# Substitutions in a nanobody modelled against a RelE/ParE family toxin

Target, a type II toxin-antitoxin system RelE/ParE family toxin from Streptosporangiales: MGERSKARWRFYTTPSGAEVVSKEIREVLQGKPPLIELGNLMWRIEHDNVLDRDVRTLGRGLREARLSHAGNEYRLYYALLTDGEHLLLGLKFHQKGSGGAQERAIETARDRLAEWRSRI

Starting nanobody (VHH): ELQLVESGGGLVQAGGSLTVSCAASGFSFFIYAMGWSRQAPGKERELVAAIDILGDIYYADTVKGRFTISRDNAKNTLYLQMNSLKPEDTAMYYCALLLGWNPDGIHYWGQGTQVTVSG

Modelled complex:
Amino acid sequence: MGERSKARWRFYTTPSGAEVVSKEIREVLQGKPPLIELGNLMWRIEHDNVLDRDVRTLGRGLREARLSHAGNEYRLYYALLTDGEHLLLGLKFHQKGSGGAQERAIETARDRLAEWRSRI
Amino acid sequence: ELQLVESGGGLVQAGGSLTVSCAASGFSFFIYAMGWSRQAPGKERELVAAIDILGDIYYADTVKGRFTISRDNAKNTLYLQMNSLKPEDTAMYYCALLLGWNPDGIHYWGQGTQVTVSG
């Protein structure tokens, strides 16, 4: 066991420093209760204390965290990066709708992950 | 492991100022909602200030205009600057990590730092 580092959250920022994920969360979540619930979900992910329904893998390193609040469904797309510091990288936040909006959100998350990895 | 360590409390005269600090470790400090609670002897615990994950700030009416909450993400430190202190502000002040699955919205706090306002 020698390793004692635990993965820590960051939200993806663009190369110019834009906080695009934090902006998405502010635009999508209304009020304090769903923000607190998002924090709780992120805490459970950070401490490896999630239910199967909380998260799933989407392949190529992308994961999906699921939040339900007041009849609305939300998704936080993230990756666990272990190539150096262990990092939980929040990549996209999205209110689940119908149709192709989810596919576009996943594509955005994948593009952001690829861009982040290219900085190495 | 989670640690919240408050410091900076002390004795101050009414009208004076004091800043208390909370050093945090063991979690992603700048992501989660955090705040300051206080408890005077014989009174209920009161959340006096909080910052949420987007940086939005709440103050209790009893301290609004006098107290300022802030955080330094580079140092993983939460601050409460208290101005125009009154004897009624005398309390143990606790740093709080605010997670929302219980009715009070406060999940963890430290051992506290005592603030005593005389005069």

The site comprised a target strand (R8 to F11) and a largely helical stretch from S22 to H47. In the starting model, the binder's CDR1 lay against the strand and target M42, W43 and E46. CDR2 met the region around target I25, R26 and L35, and CDR3 rested on target W43.

All structures and binding effects described here were computed, not measured. Numbering is sequential along each chain and follows no antibody scheme. Each step altered the binder and was compared with the reference, meaning the best design up to that point.

## CDR1, CDR2 and the helical surface

In step 1, L54E gave a far poorer predicted binder. Binder L54 had rested against target I25, R26 and L35, with a hydrogen bond from its backbone to R26. The variant could not be placed reliably on the target. Although glutamate can pair with arginine, putting a charge against this largely nonpolar patch probably cost more than it returned.

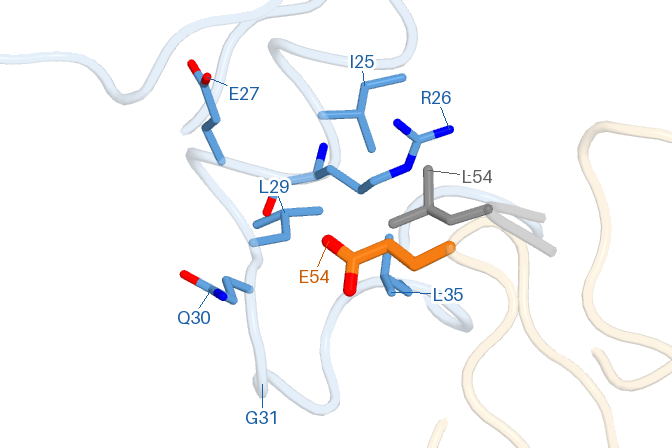
Binder L54E near target I25, R26 and L35, with the old side chain in gray, the new one in orange and target residues in blue. Only one of the repeated predictions is pictured each time, with dashes for its possible hydrogen bonds; some don't hold up in repeat predictions, and the text doesn't count them.

Step 2, Y32W, lowered computed binding. Binder Y32 had sat among target M42, W43 and E46, hydrogen bonding to E46 and to the M42 backbone. No dependable model of the new complex emerged. Tryptophan is also aromatic, but its larger ring and lack of a hydroxyl may have suited this partly polar space less well.

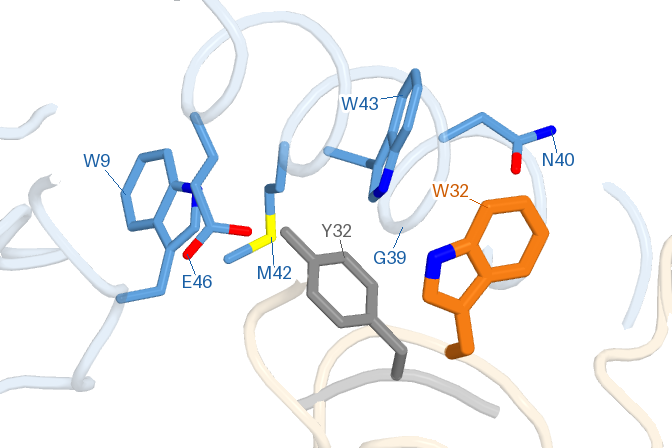
Binder Y32W beside target M42, W43 and E46.

Step 3 combined I31P, Y32V and L99V, and was predicted to be very harmful. Besides replacing the tyrosine, it altered binder I31, which had touched target W9 and F11, and binder L99, which had touched target W43. The new binding geometry was uncertain. Proline restricts the backbone and both valines shortened their side chains, but these effects could not be separated.

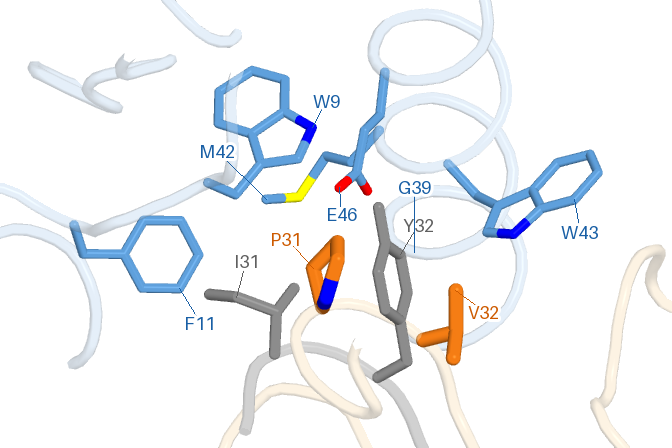
Binder Y32V and I31P with target W9, F11, M42, W43 and E46.

## Around target W43 and E46

With F30D and L97V in step 4, computed binding went up sharply, and the variant became the reference. Binder position 30 had no persistent target contact before or after, while V97 kept the leucine's contact with target W43. The backbone of binder G26 also gained a hydrogen bond to target H47. Valine may have fitted better beside the indole ring, or aspartate may have suited a position outside the interface; neither was tested alone.

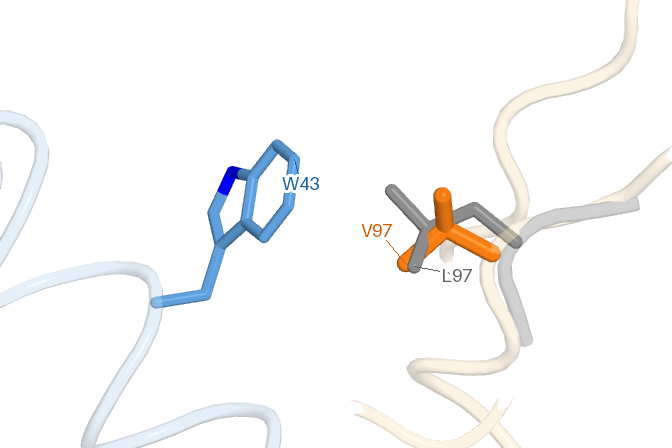
Binder L97V next to target W43.

Step 5 introduced V97A, L99I and Y108F, giving a much poorer predicted binder. The replaced residues had all lain against target W43, and in the reference the binder L99 backbone also hydrogen bonded to target N40. The variant had no trustworthy placement. Each substitution was chemically modest, but less bulk, shifted branching and a missing hydroxyl may together have spoiled the fit around the tryptophan.

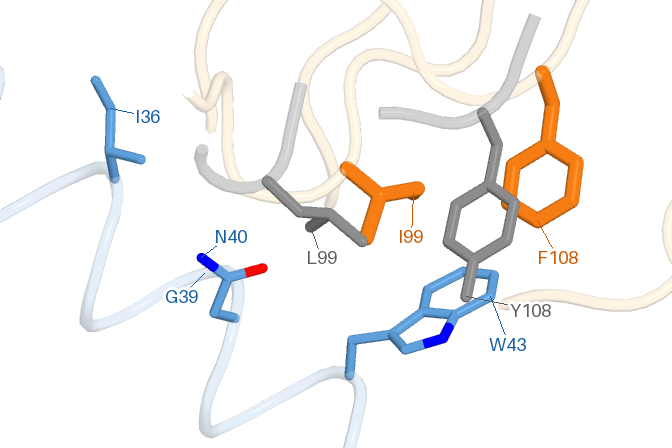
Binder L99I and Y108F with target I36, G39, N40 and W43.

In step 6, S28V sent computed binding steeply down. Binder S28 had touched target R8 and hydrogen bonded to the target W9 backbone and to E46. The valine's contacts could not be established. It has no hydroxyl and branches close to the main chain, so it plausibly both removed polar bonds and crowded the site.

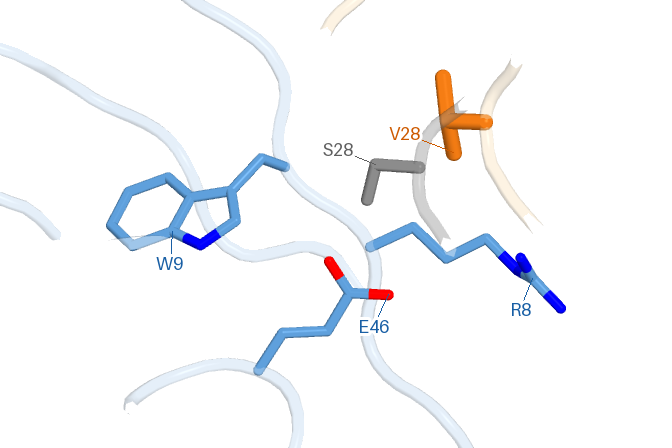
Binder S28V among target R8, W9 and E46.

The pair L98F and G100Y, in step 7, was predicted to be strongly harmful. Both original residues had only grazed target I36. Binder F98 found no lasting partner, whereas Y100 reached target N40. However, the binder L99 backbone lost its bond to N40, and binder I53 and L54 lost contact with target L38 and S22, respectively. The added bulk may have displaced CDR3 and disturbed the seating of CDR2.

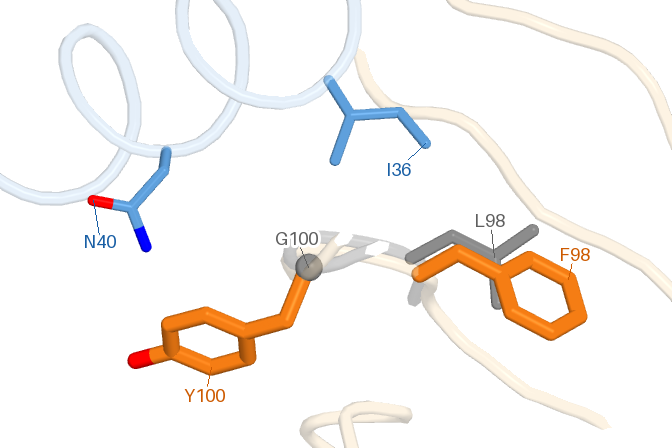
Binder G100Y and L98F near target I36 and N40.

Step 8, comprising F27E, D56Y and L99Y, produced a far poorer predicted binder. Binder F27 and L99 had both contacted target W43, and binder D56 had formed a salt bridge with target R26. The new complex was too uncertain to interpret. A charge beside the indole, loss of the ion pair and crowding at position 99 were all possible causes.

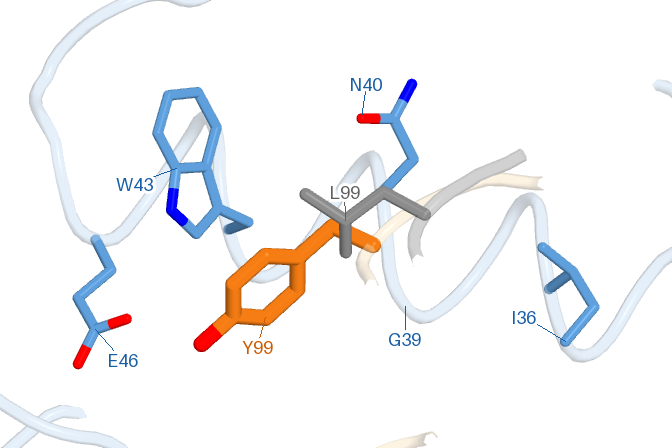
Binder L99Y with target I36, N40, W43 and E46.

## CDR1 between strand and helix

In step 9, S28W, Y32N and Y108I lowered computed binding. Binder W28 touched target R8 but made none of the serine's hydrogen bonds. Binder N32 still touched target W43 and bonded to E46, but no longer reached G39 or M42, and binder I108 lost steady contact with the target. The bond from binder G26 to target H47 also disappeared. Gains elsewhere, including a salt bridge from binder D30 to target R8, apparently did not make up the difference.

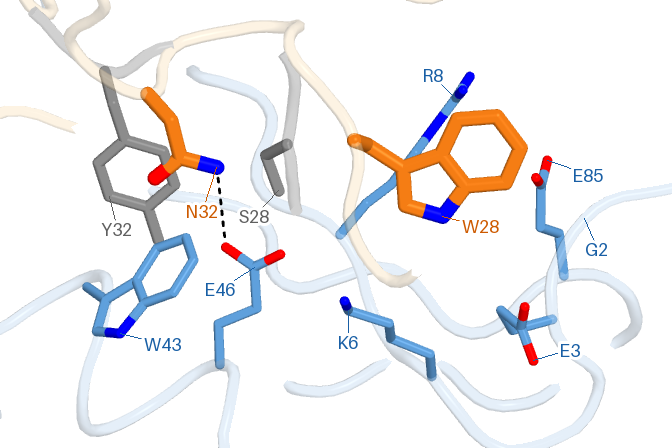
Binder S28W and Y32N with target R8, W43 and E46.

Step 10, S28G, was predicted to be harmful. Glycine only brushed target R8 and E46, and the serine's hydrogen bonds were gone. Binder I31 gained contact with target M42, while binder G26 and Y32 lost target H47 and G39, respectively. The penalty was smaller than with valine, consistent with one cost for losing the hydroxyl and another for adding a branched, nonpolar group.

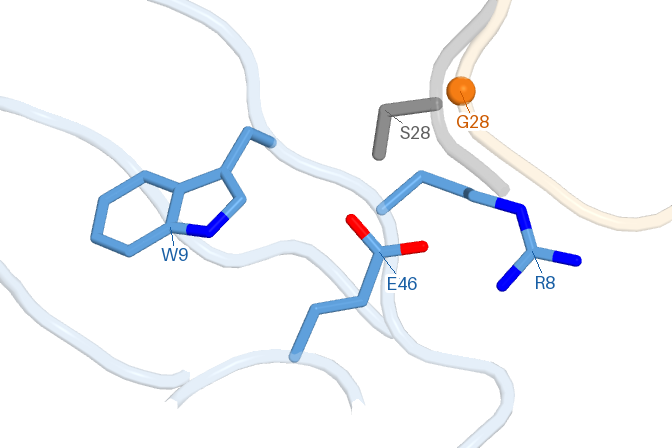
Binder S28G beside target R8, W9 and E46.

Step 11 paired Y32V with Y108W, and computed binding fell greatly. Both new residues touched target W43, but binder V32 lacked the tyrosine's hydrogen bonds and its contacts with target G39, M42 and E46. This made position 32 the likelier source of the loss, although a contribution from Y108W could not be excluded.

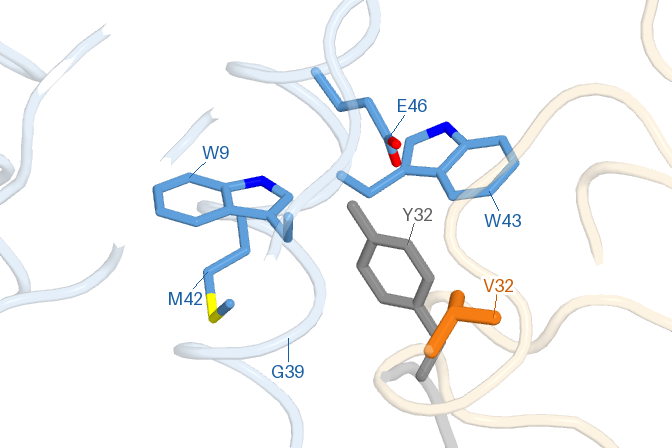
Binder Y32V with target G39, M42, W43 and E46.

## The CDR2 patch and the interface rim

In step 12, L54F gave a better predicted binder, which became the reference. Binder F54 kept contact with target I25, R26 and L35, though it lost the contact with S22 and the backbone bond to R26. Among other shifts, binder S28 and I31 gained target W9 and M42, while binder G26 and I53 lost target H47 and L38. The broad aromatic ring probably covered the nonpolar patch better than leucine had.

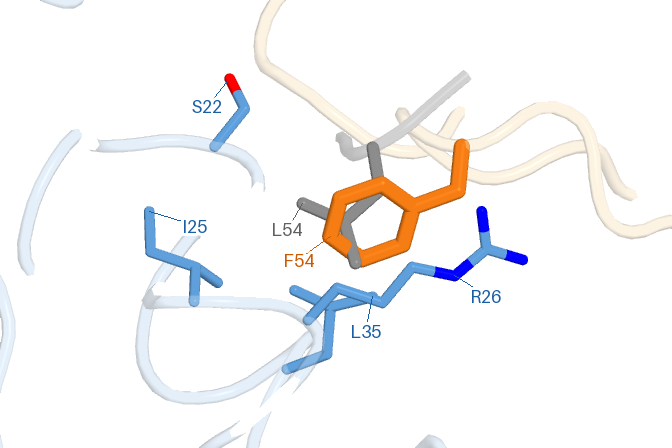
Binder L54F against target S22, I25, R26 and L35.

Step 13, L98V, was predicted to be harmless, and the reference was kept. Either side chain only skimmed target I36. Other contacts were traded: binder W109 reached target W43, for example, while binder I53 left target L35. The unchanged result suited a peripheral position that could accept a smaller aliphatic residue.

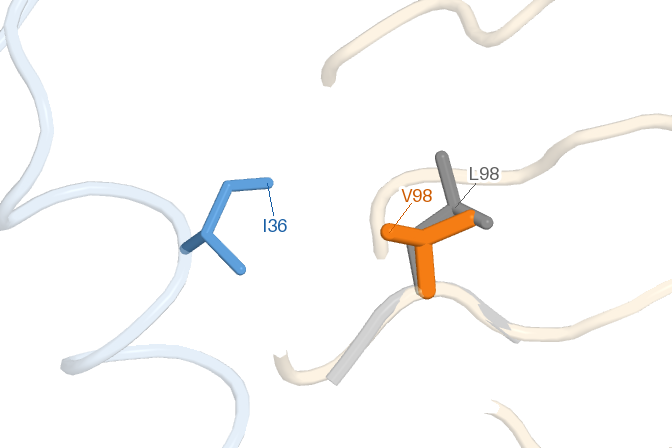
Binder L98V near target I36.

Step 14 combined D30Y, L98V and I106T; computed binding went up, and all three were carried forward. Unlike the aspartate, binder Y30 lay against target F11 and hydrogen bonded to its backbone. Binder V98 remained marginal, and position 106 stayed out of steady contact. Binder F54 gained target Q30, while binder S28 lost its bonds to target E46, and Y32 its bond to the target M42 backbone. The new strand contact was a plausible source of the gain, but it was not isolated.

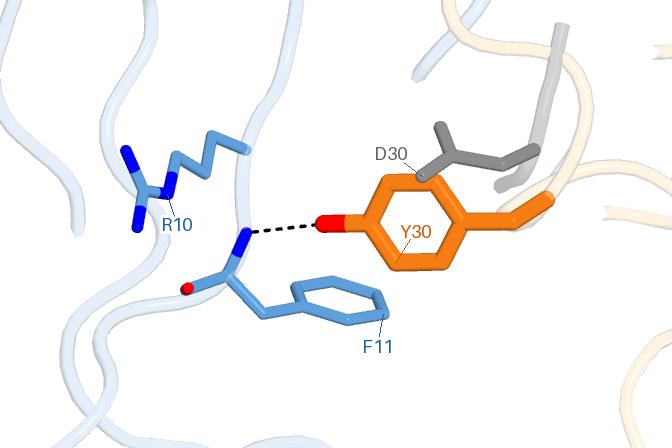
Binder D30Y beside target R10 and F11.

In step 15, F54L with W101Y yielded a poorer predicted binder. Binder L54 recovered the backbone bond to target R26 but lost Q30, and binder Y101 touched target P33 as well as I36. The CDR1 bonds lost in step 14 returned, while binder Y30 lost its bond to target F11. The decline agreed with the preference for phenylalanine in step 12, though W101Y may have contributed.

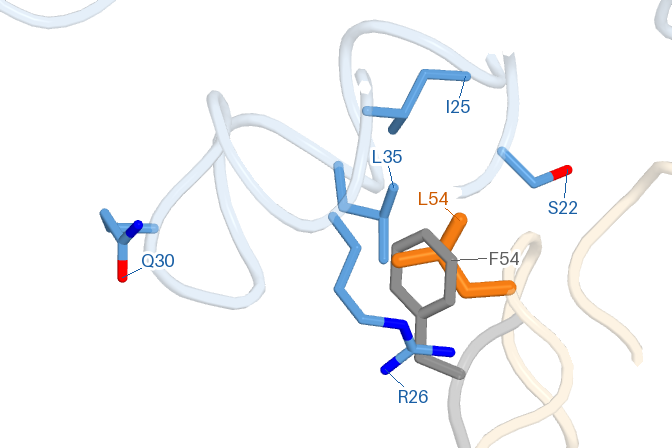
Binder F54L with target I25, R26, Q30 and L35.

Step 16 introduced G26E, D56H and Y108W, which together were predicted to be very harmful. In the reference, binder G26 lay just within reach of target R8 and E46, binder D56 skirted target Q30 and G31, and binder Y108 rested on target W43. The variant's placement was unresolved, and these contacts did not identify a cause. Y108W had also featured in step 11, but never appeared alone.

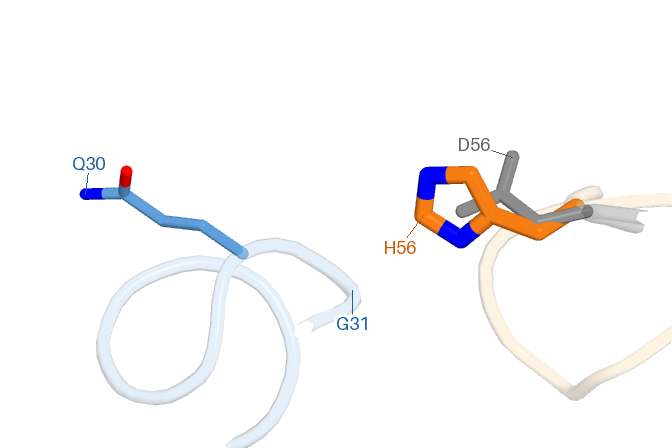
Binder D56H near target Q30 and G31.

With Y30R and W101S in step 17, computed binding stayed about level, and the reference was retained. Binder position 30 lost its hold on target F11, and position 101 its contact with target I36. Meanwhile, the binder G26 backbone bonded to target R8, and binder S28 regained its bonds to target E46. These gains may have offset the losses, suggesting that neither aromatic residue was indispensable.

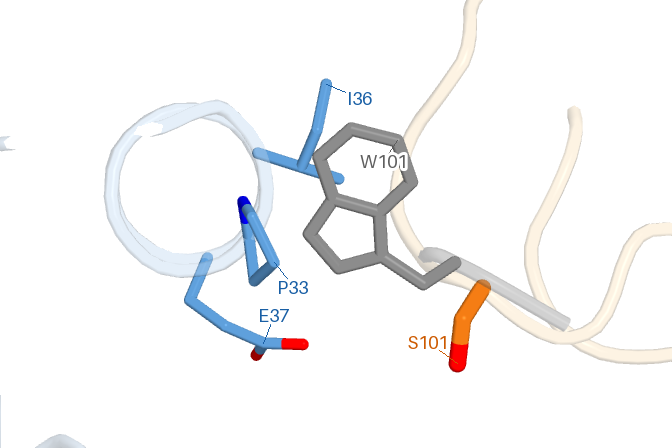
Binder W101S with target P33, I36 and E37.

## Along the helix from target L35 to E46

Step 18, Y32G with D52T, gave a much poorer predicted binder. Binder Y32 had contacted target G39, M42 and W43 and bonded to E46, while binder D52 had touched target L35. No reliable arrangement was found for the variant. Removing the tyrosine side chain probably left a central gap and loosened CDR1, although the share due to D52T was unknown.

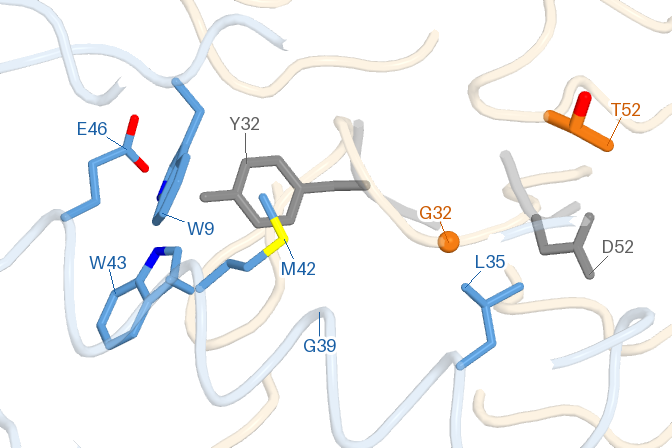
Binder Y32G and D52T with target L35, G39, M42, W43 and E46.

In step 19, F54D and Y108I drove computed binding far down. Binder F54 had covered target I25, R26, Q30 and L35, and binder Y108 had adjoined target W43; the new contacts could not be assigned with confidence. As in step 1, an acidic residue at position 54 seemed ill suited to the patch, but the loss of the ring at 108 may also have mattered.

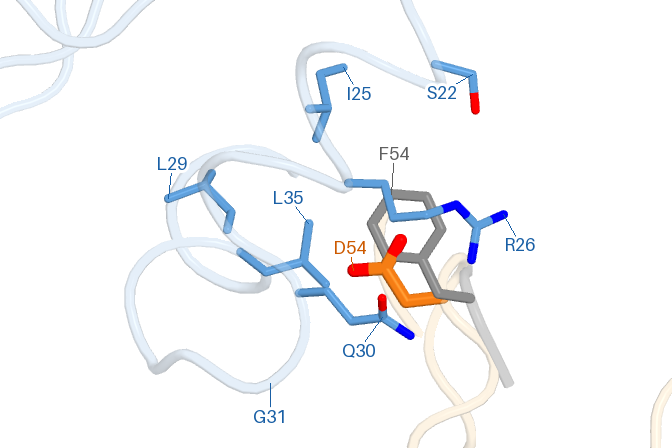
Binder F54D, with the variant laid onto the reference pose, near target I25, R26, Q30 and L35.

## The whole interface

The best design was that of step 14, a far better predicted binder than the start, with a confidently modelled interface. It differed from the start by F30Y, L54F, L97V, L98V and I106T.

Final sequence: ELQLVESGGGLVQAGGSLTVSCAASGFSFYIYAMGWSRQAPGKERELVAAIDIFGDIYYADTVKGRFTISRDNAKNTLYLQMNSLKPEDTAMYYCAVVLGWNPDGTHYWGQGTQVTVSG

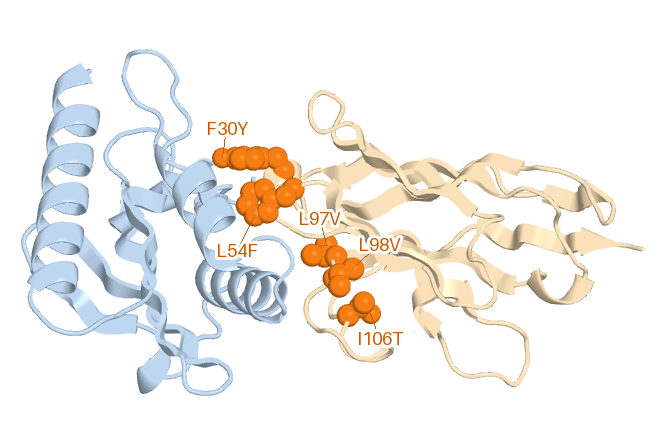
The whole final complex, with the target in pale blue, the binder in pale orange and side chains that differ from the start as orange spheres.

In CDR1, the predictions favored a small hydroxyl-bearing residue at binder position 28, bonded to the target W9 backbone, and tyrosine at 32, lying against target M42 and W43 and bonded to E46. In CDR2, they favored a hydrophobic residue at 54 over target I25 and L35, with phenylalanine ahead of leucine. Target W43 was best served by a nonpolar and aromatic surround of binder F27, V97, L99 and Y108, although these positions were varied only in combinations. Binder positions 30 and 101 appeared more tolerant, and 98 accepted leucine or valine.

The predictions argued against acidic residues at binder position 54, any of the tested replacements for S28 or Y32, bulky rings at 98 and 100 together, and reshaping several side chains around target W43 at once.